Mutating a minibinder against a Flammeovirgaceae DUF2911 protein

The target is a DUF2911 domain-containing protein from Flammeovirgaceae, and the site is a patch of loops mixing aromatic and charged side chains.

Target sequence: MSKFRNHFTGILIISILIIQSSCQKASPSQSLSETINGVTVKIDYHSPSVKGRDVWGSLVPYNEVWRTGANEATTFEVDQLVLVNGKKLPAGKYALFTIPGENNWEVIFNQNWDQWGKYDYDKAKDQLRIKVSSQTGQTFTEQMTFEITKDGTITFKWEALSLQFEVKPAH

The 74-residue starting minibinder: SLAEEYGLPGYPKMTPEEQAVMRRVLAEVEASPEAQAVRAEARAAGLSESELRRRLRREVLYPRMARQLPFEVQ

Structure prediction before any mutation:
Amino acid sequence: MSKFRNHFTGILIISILIIQSSCQKASPSQSLSETINGVTVKIDYHSPSVKGRDVWGSLVPYNEVWRTGANEATTFEVDQLVLVNGKKLPAGKYALFTIPGENNWEVIFNQNWDQWGKYDYDKAKDQLRIKVSSQTGQTFTEQMTFEITKDGTITFKWEALSLQFEVKPAH
Amino acid sequence: SLAEEYGLPGYPKMTPEEQAVMRRVLAEVEASPEAQAVRAEARAAGLSESELRRRLRREVLYPRMARQLPFEVQ
Repeated sequence: MSKFRNHFTGILIISILIIQSSCQKASPSQSLSETINGVTVKIDYHSPSVKGRDVWGSLVPYNEVWRTGANEATTFEVDQLVLVNGKKLPAGKYALFTIPGENNWEVIFNQNWDQWGKYDYDKAKDQLRIKVSSQTGQTFTEQMTFEITKDGTITFKWEALSLQFEVKPAH
Repeated sequence: SLAEEYGLPGYPKMTPEEQAVMRRVLAEVEASPEAQAVRAEARAAGLSESELRRRLRREVLYPRMARQLPFEVQ
């Protein structure tokens, strides 16, 4: 314990300068995993902050495909066949794109999981699209967040918006 | 082109300004020790060209792109 404080003190002078330069611009990577009745679900994303920007309809345009995060497209992985809002999604790793709308969104599971932004998006590789309703006026969430419950609810929150979809085993 | 070698079919859809930034970043990546190390590891492991391209993108290219503002969120 005390040895960390000593090394940290010595590095702190240099690290303060580096940390101050880099921390203000990071969209940190986030990784979450949950087991839902024997199905492993993994979500990996980069989490942007609002930082006083006008998000929905501006930074993130409506009616356009979006990486659902920052930097690399969000990925969604399941280790077996699941139902997503009652529709089949085969085992695999997907890019999780969305098409934001004012009240209704599309959630897209695309086979080309390794993408930056939407530049390489190919609709022919969509495995599944579902439609979800969004809720506005929610508790403000500065840092974009995905959550997974053990009963299989996936929640997306950013700014004052949230939306959800359900994942469960197909068996 | 370098964009094709790194498997970036979306490059033609970028604006001229974005393309100029991307060309600079790709040139820096291609010359970098990190890219050389990834290529050497892939060669030793017998990885496919597509696996090599994915590792180059995720381990070397994307971290450098993350520091370029037009590429962060949209």

All structures here, and all verdicts on binding, are computed rather than measured. Each candidate is made from the best design so far, the template, and compared with it. Mutations carry forward only where stated.

The first candidate combines E18D and Y62E. Binder Glu18, in helix 2, hydrogen-bonds to and rests against target Tyr119, while Tyr62, in helix 4, lies against target Glu72, Gln115 and Trp116. The variant's predicted grip on the target loosens sharply, and no reliable bound arrangement emerges. Aspartate may fall short of Tyr119, and glutamate replaces a ring with negative charge near a target acid, but their effects can't be separated.

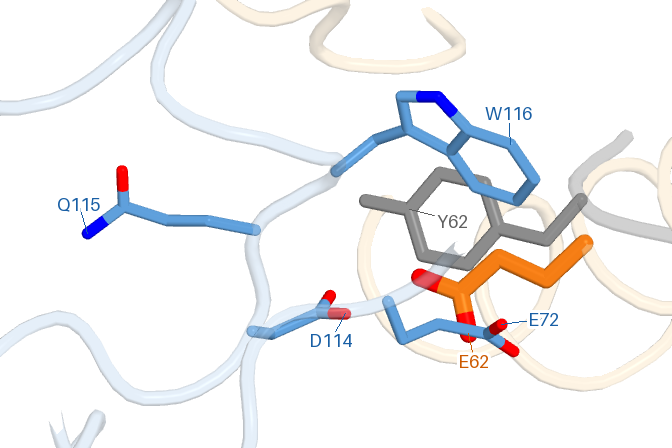
Y62E laid onto the earlier pose, with the old side chain gray, the new one orange, and target Glu72, Asp114, Gln115 and Trp116 blue. Here and below, any dashes link polar atoms that lie close in one sampled model; the text follows the consensus of the predictions, so the two can differ.

K13Y changes a binder loop lysine that grazes target Tyr119 and Tyr121. With it applied, binding is expected to be greatly reduced. The binder can't be placed with confidence. Such light contacts hardly explain this, though a rigid ring may not fit where flexible lysine does.

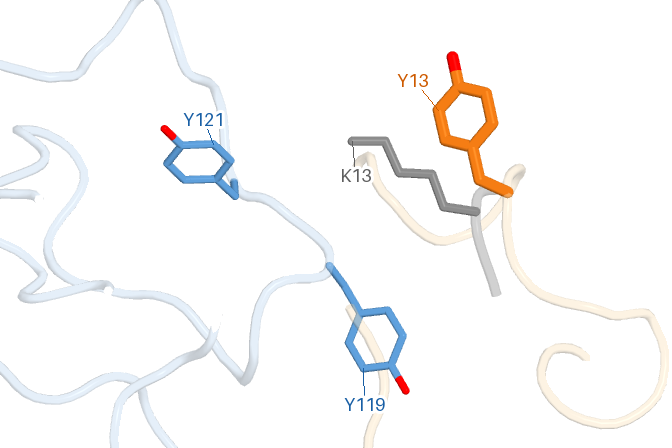
K13Y laid onto the earlier pose, beside target Tyr119 and Tyr121.

P9S and V73Q come together. Binder Pro9, in a loop, rests on target Asp120. Val73, in the C-terminal tail, nestles against target Pro48, Leu59 and Trp66, with backbone hydrogen bonds to Trp66 and Arg67. Binding-wise, the variant is predicted to be improved, and it becomes the template. Ser9 hydrogen-bonds to Asp120 through both backbone and side chain, while Gln73 keeps only the Arg67 bond. The binder shifts, its Leu69 replacing its Phe71 against target Trp116, and its Glu72 losing a backbone bond to Arg67. A hydroxyl suits a carboxylate partner, but either mutation could be responsible.

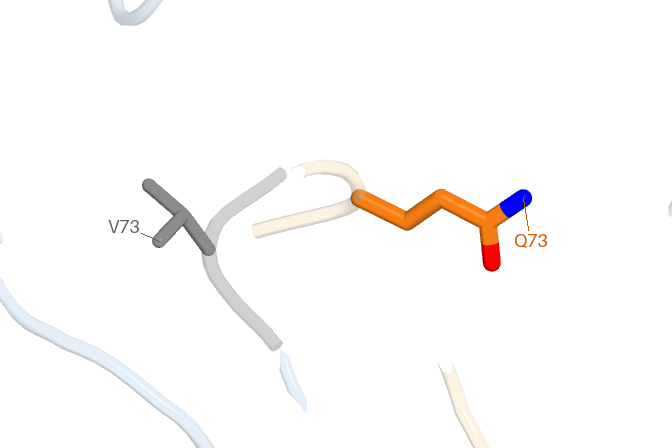
V73Q, with the old binder laid onto the new pose.

Q73F replaces that tail glutamine, whose backbone bonds to target Arg67. Modelled binding deteriorates. Phenylalanine keeps the bond but gains no packing, so it may simply leave a greasy ring exposed.

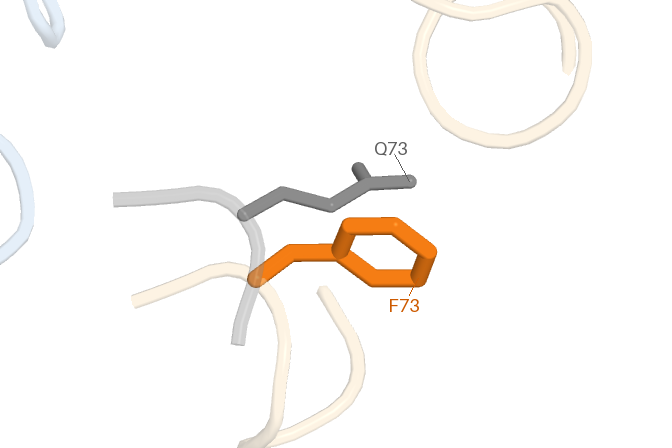
A close-up of Q73F.

R58H and M65K both alter helix 4. Binder Arg58 leans on target Trp113 and Asp114 and forms a salt bridge with the latter, while Met65 sits against target Trp116. The computed grip loosens greatly, leaving no dependable pose. Shorter, mostly neutral histidine probably can't keep the bridge, and lysine brings charge to a nonpolar contact. Either or both could matter.

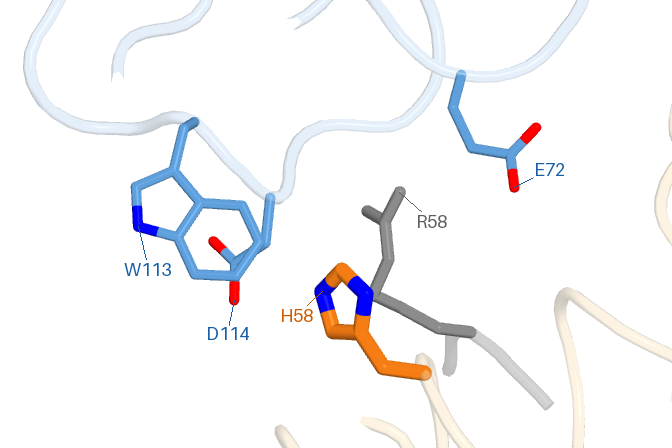
R58H with target Glu72, Trp113 and Asp114.

A66V enlarges a helix 4 alanine that now just brushes target Asn71 and Trp116. With it applied, predicted binding is much reduced. No trustworthy complex results. Branched valine may crowd this spot, and it suits helices less well than alanine.

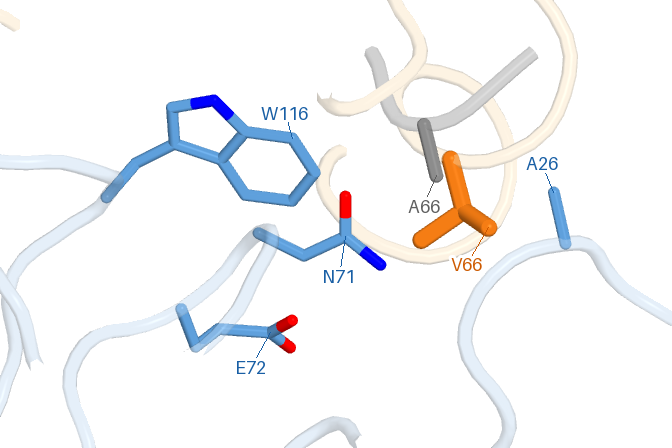
A66V with target Ala26, Asn71, Glu72 and Trp116.

A66Q puts a longer, polar side chain at the same spot by target Asn71 and Trp116. Binding-wise, the variant is modelled as badly impaired, again without a convincing pose. Since glutamine is comfortable in helices, limited room is the likelier explanation for both results.

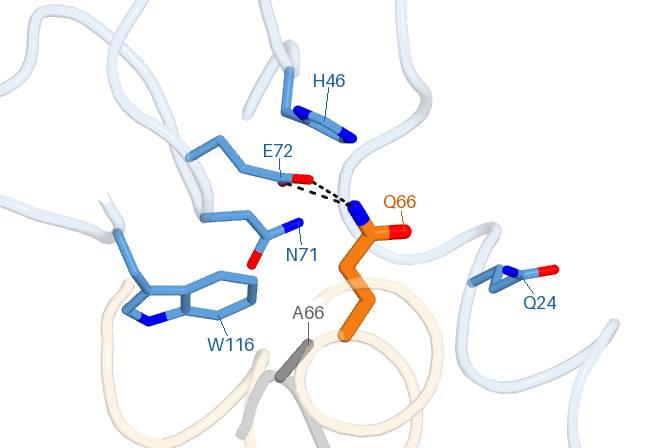
A66Q with target Gln24, His46, Asn71, Glu72 and Trp116.

P70V changes a tail proline that has no lasting target contact. Predicted binding deteriorates. Val70 skims target Trp116, while binder Leu69 loses its packing there. Proline's restricted backbone may help position its neighbours.

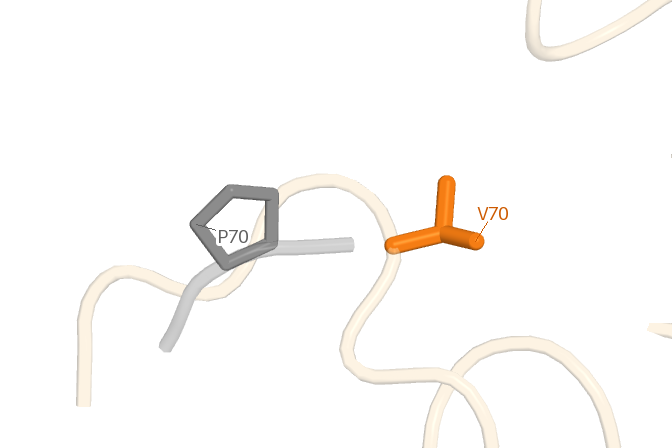
P70V, with the old binder laid onto the new pose.

Q73I revisits the tail glutamine and its backbone bond to target Arg67. The variant's modelled grip loosens. Ile73 settles against target Pro48, Leu59, Trp66 and Ala70, but the bond is gone. That loss can't be the whole story, because phenylalanine keeps the bond and also fares worse. Extra hydrophobic contact here apparently needn't help.

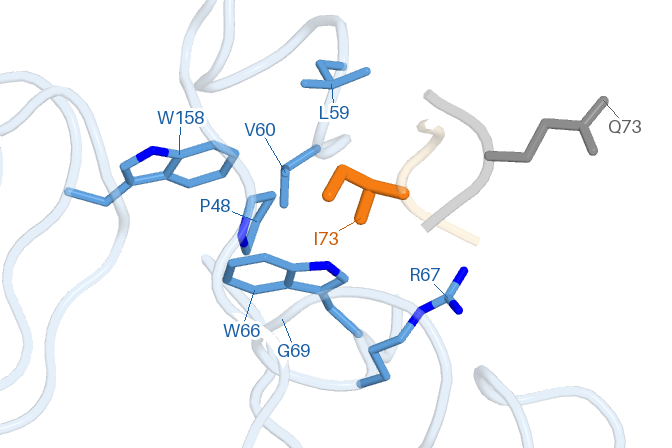
Q73I, with the old binder laid onto the new pose, near target Pro48, Leu59, Trp66 and Arg67.

E72S shortens the binder's tail glutamate, which forms a salt bridge with target Arg53 in the starting design but only grazes target Leu59 in the template. With it applied, binding is predicted to be greatly enhanced, and this becomes the template. Ser72 makes no steady contact itself. The binder shifts, bringing its Phe71 against target Trp116 and Tyr119 and its Gln74 against target Ala70, while its Leu69 leaves Trp116. Removing a charge that lacks a target partner plausibly lets the tail settle better.

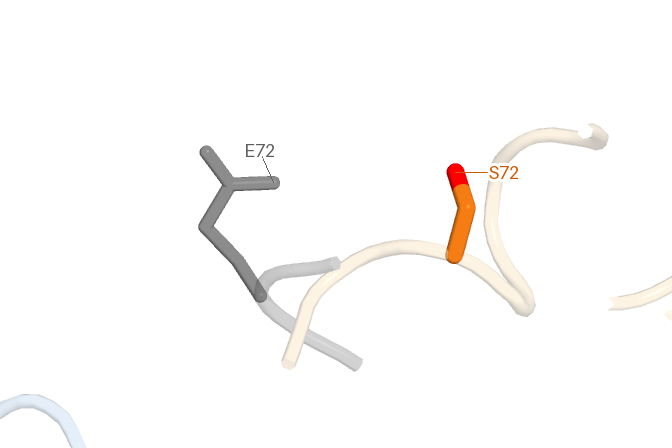
E72S, with the old binder laid onto the new pose.

L47E and Q73V change a binder loop leucine with no steady target contact and the tail glutamine, which now brushes target Arg53 and Leu59. Computed binding deteriorates markedly. Glu47 finds no lasting partner, and Val73 only skims target Arg67, without recovering its original packing. These contacts explain neither the size of the drop nor which mutation causes it.

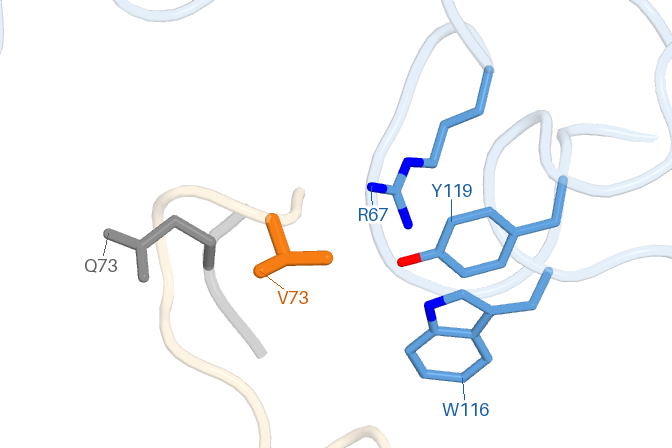
Q73V with target Arg67, Trp116 and Tyr119.

R58E and Q74N reverse the charge of the helix 4 arginine on target Trp113 and Asp114 and shorten the tail glutamine on target Ala70. The predicted grip loosens drastically. In a shifted pose, binder Glu58 pairs with target Lys25 and hydrogen-bonds to His46, but sits near the like charge of target Glu72. Binder Arg54 loses Trp113 and Asp114, and binder Lys13 trades a hydrogen bond to the backbone of target Tyr121 for contact with Tyr119. Binder Leu8 and Ser9 reach target Trp116. Repulsion from Asp114 plausibly drives the rearrangement, though Q74N may contribute.

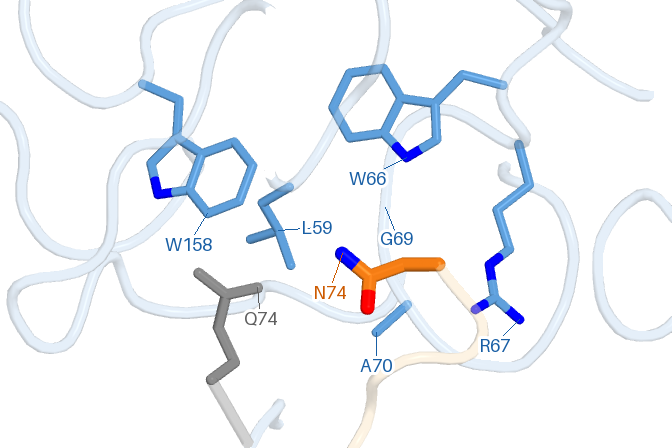
Q74N, with the old binder laid onto the new pose, near target Leu59, Trp66, Arg67 and Ala70.

G10I adds bulk at a binder loop glycine lightly touching target Tyr119 and Asp120. With it applied, expected binding falls steeply. Ile10 presses against target Trp116, Tyr119 and Asp120, and binder Lys13 gains a salt bridge with Asp120 but loses its bond to target Tyr121. Despite the added contacts, the loop may need glycine's small size or backbone freedom.

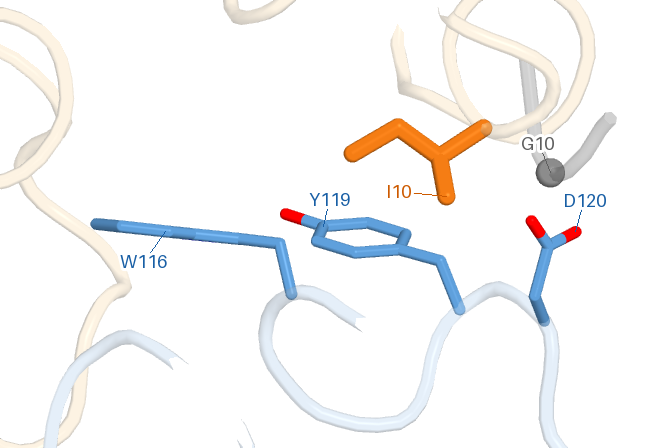
G10I with target Trp116, Tyr119 and Asp120.

R57N and Q74M replace a helix 4 arginine salt-bridged to target Asp114 and the tail glutamine against target Ala70. Binding-wise, the variant is predicted to be severely impaired, with no credible placement. Short, neutral asparagine can't form that bridge, which is a likely cause, but methionine isn't tested alone.

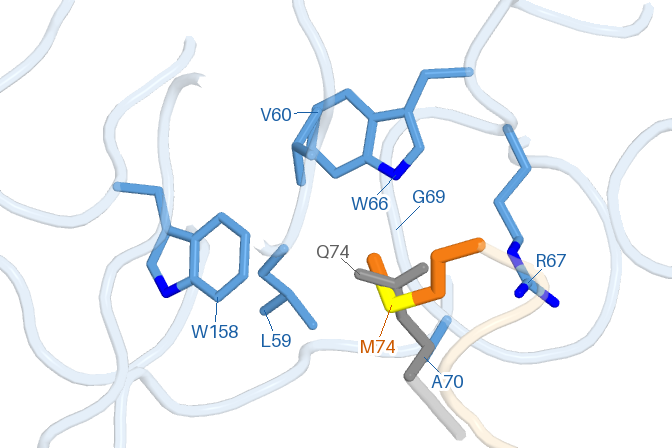
Q74M laid onto the earlier pose, near target Leu59, Trp66, Arg67 and Ala70.

F71L swaps out the tail ring lying against target Trp116 and Tyr119. Modelled binding deteriorates sharply. Leu71 holds no steady contact, the pose shifts, and binder Gln74 leaves target Ala70. These target rings seem to prefer a broad aromatic partner to a merely hydrophobic one.

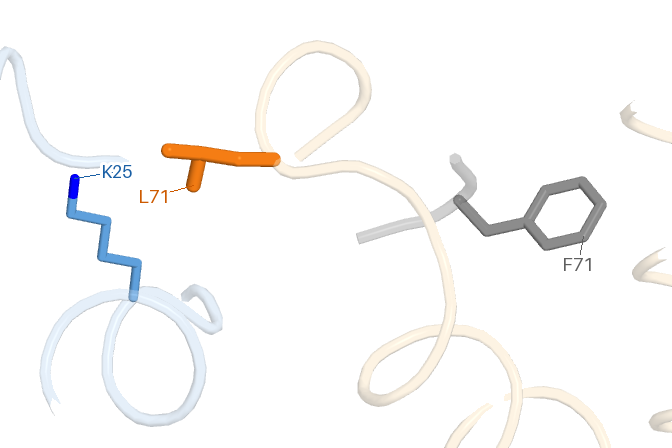
F71L, with the old binder laid onto the new pose and target Lys25 drawn.

The best design overall carries P9S, E72S and V73Q. It is predicted to bind far better than the start, with a confidently modelled interface.

Final sequence: SLAEEYGLSGYPKMTPEEQAVMRRVLAEVEASPEAQAVRAEARAAGLSESELRRRLRREVLYPRMARQLPFSQQ

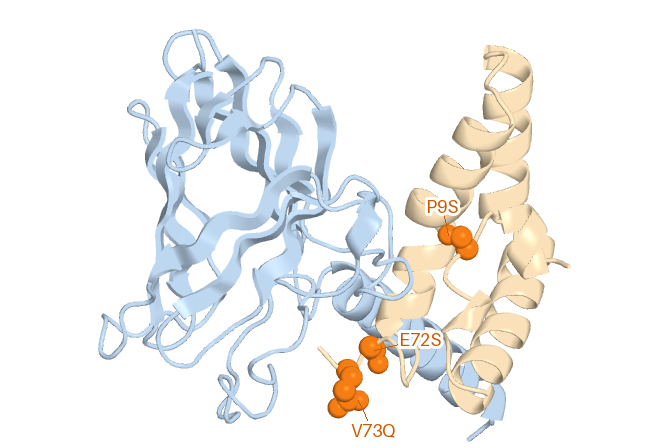
The final complex, with the target pale blue, the binder pale orange and side chains that differ from the start as orange spheres.

For this target, the predictions favor a positive helix face, with binder Arg54, Arg57 and Arg58 around target Asp114, and Arg54 and Arg58 also resting on Trp113. They favor aromatic and nonpolar cover for target Trp116, supplied by binder Tyr62, Met65 and Phe71. Target Tyr119 is met by binder Met14, Phe71 and a hydrogen-bonding Glu18. Of these binder residues, only Phe71 is tested alone, so the case for the others rests on contacts or paired mutations.

Around that core, the predictions favor a binder with serine at 9 facing target Asp120, glycine at 10, lysine at 13, alanine at 66, proline at 70, and neutral polar residues at 72 to 74. They argue against bulk at 10 or 66, a large hydrophobe at 73, losing the ring at 71 and, less directly, removing positive charge near target Asp114.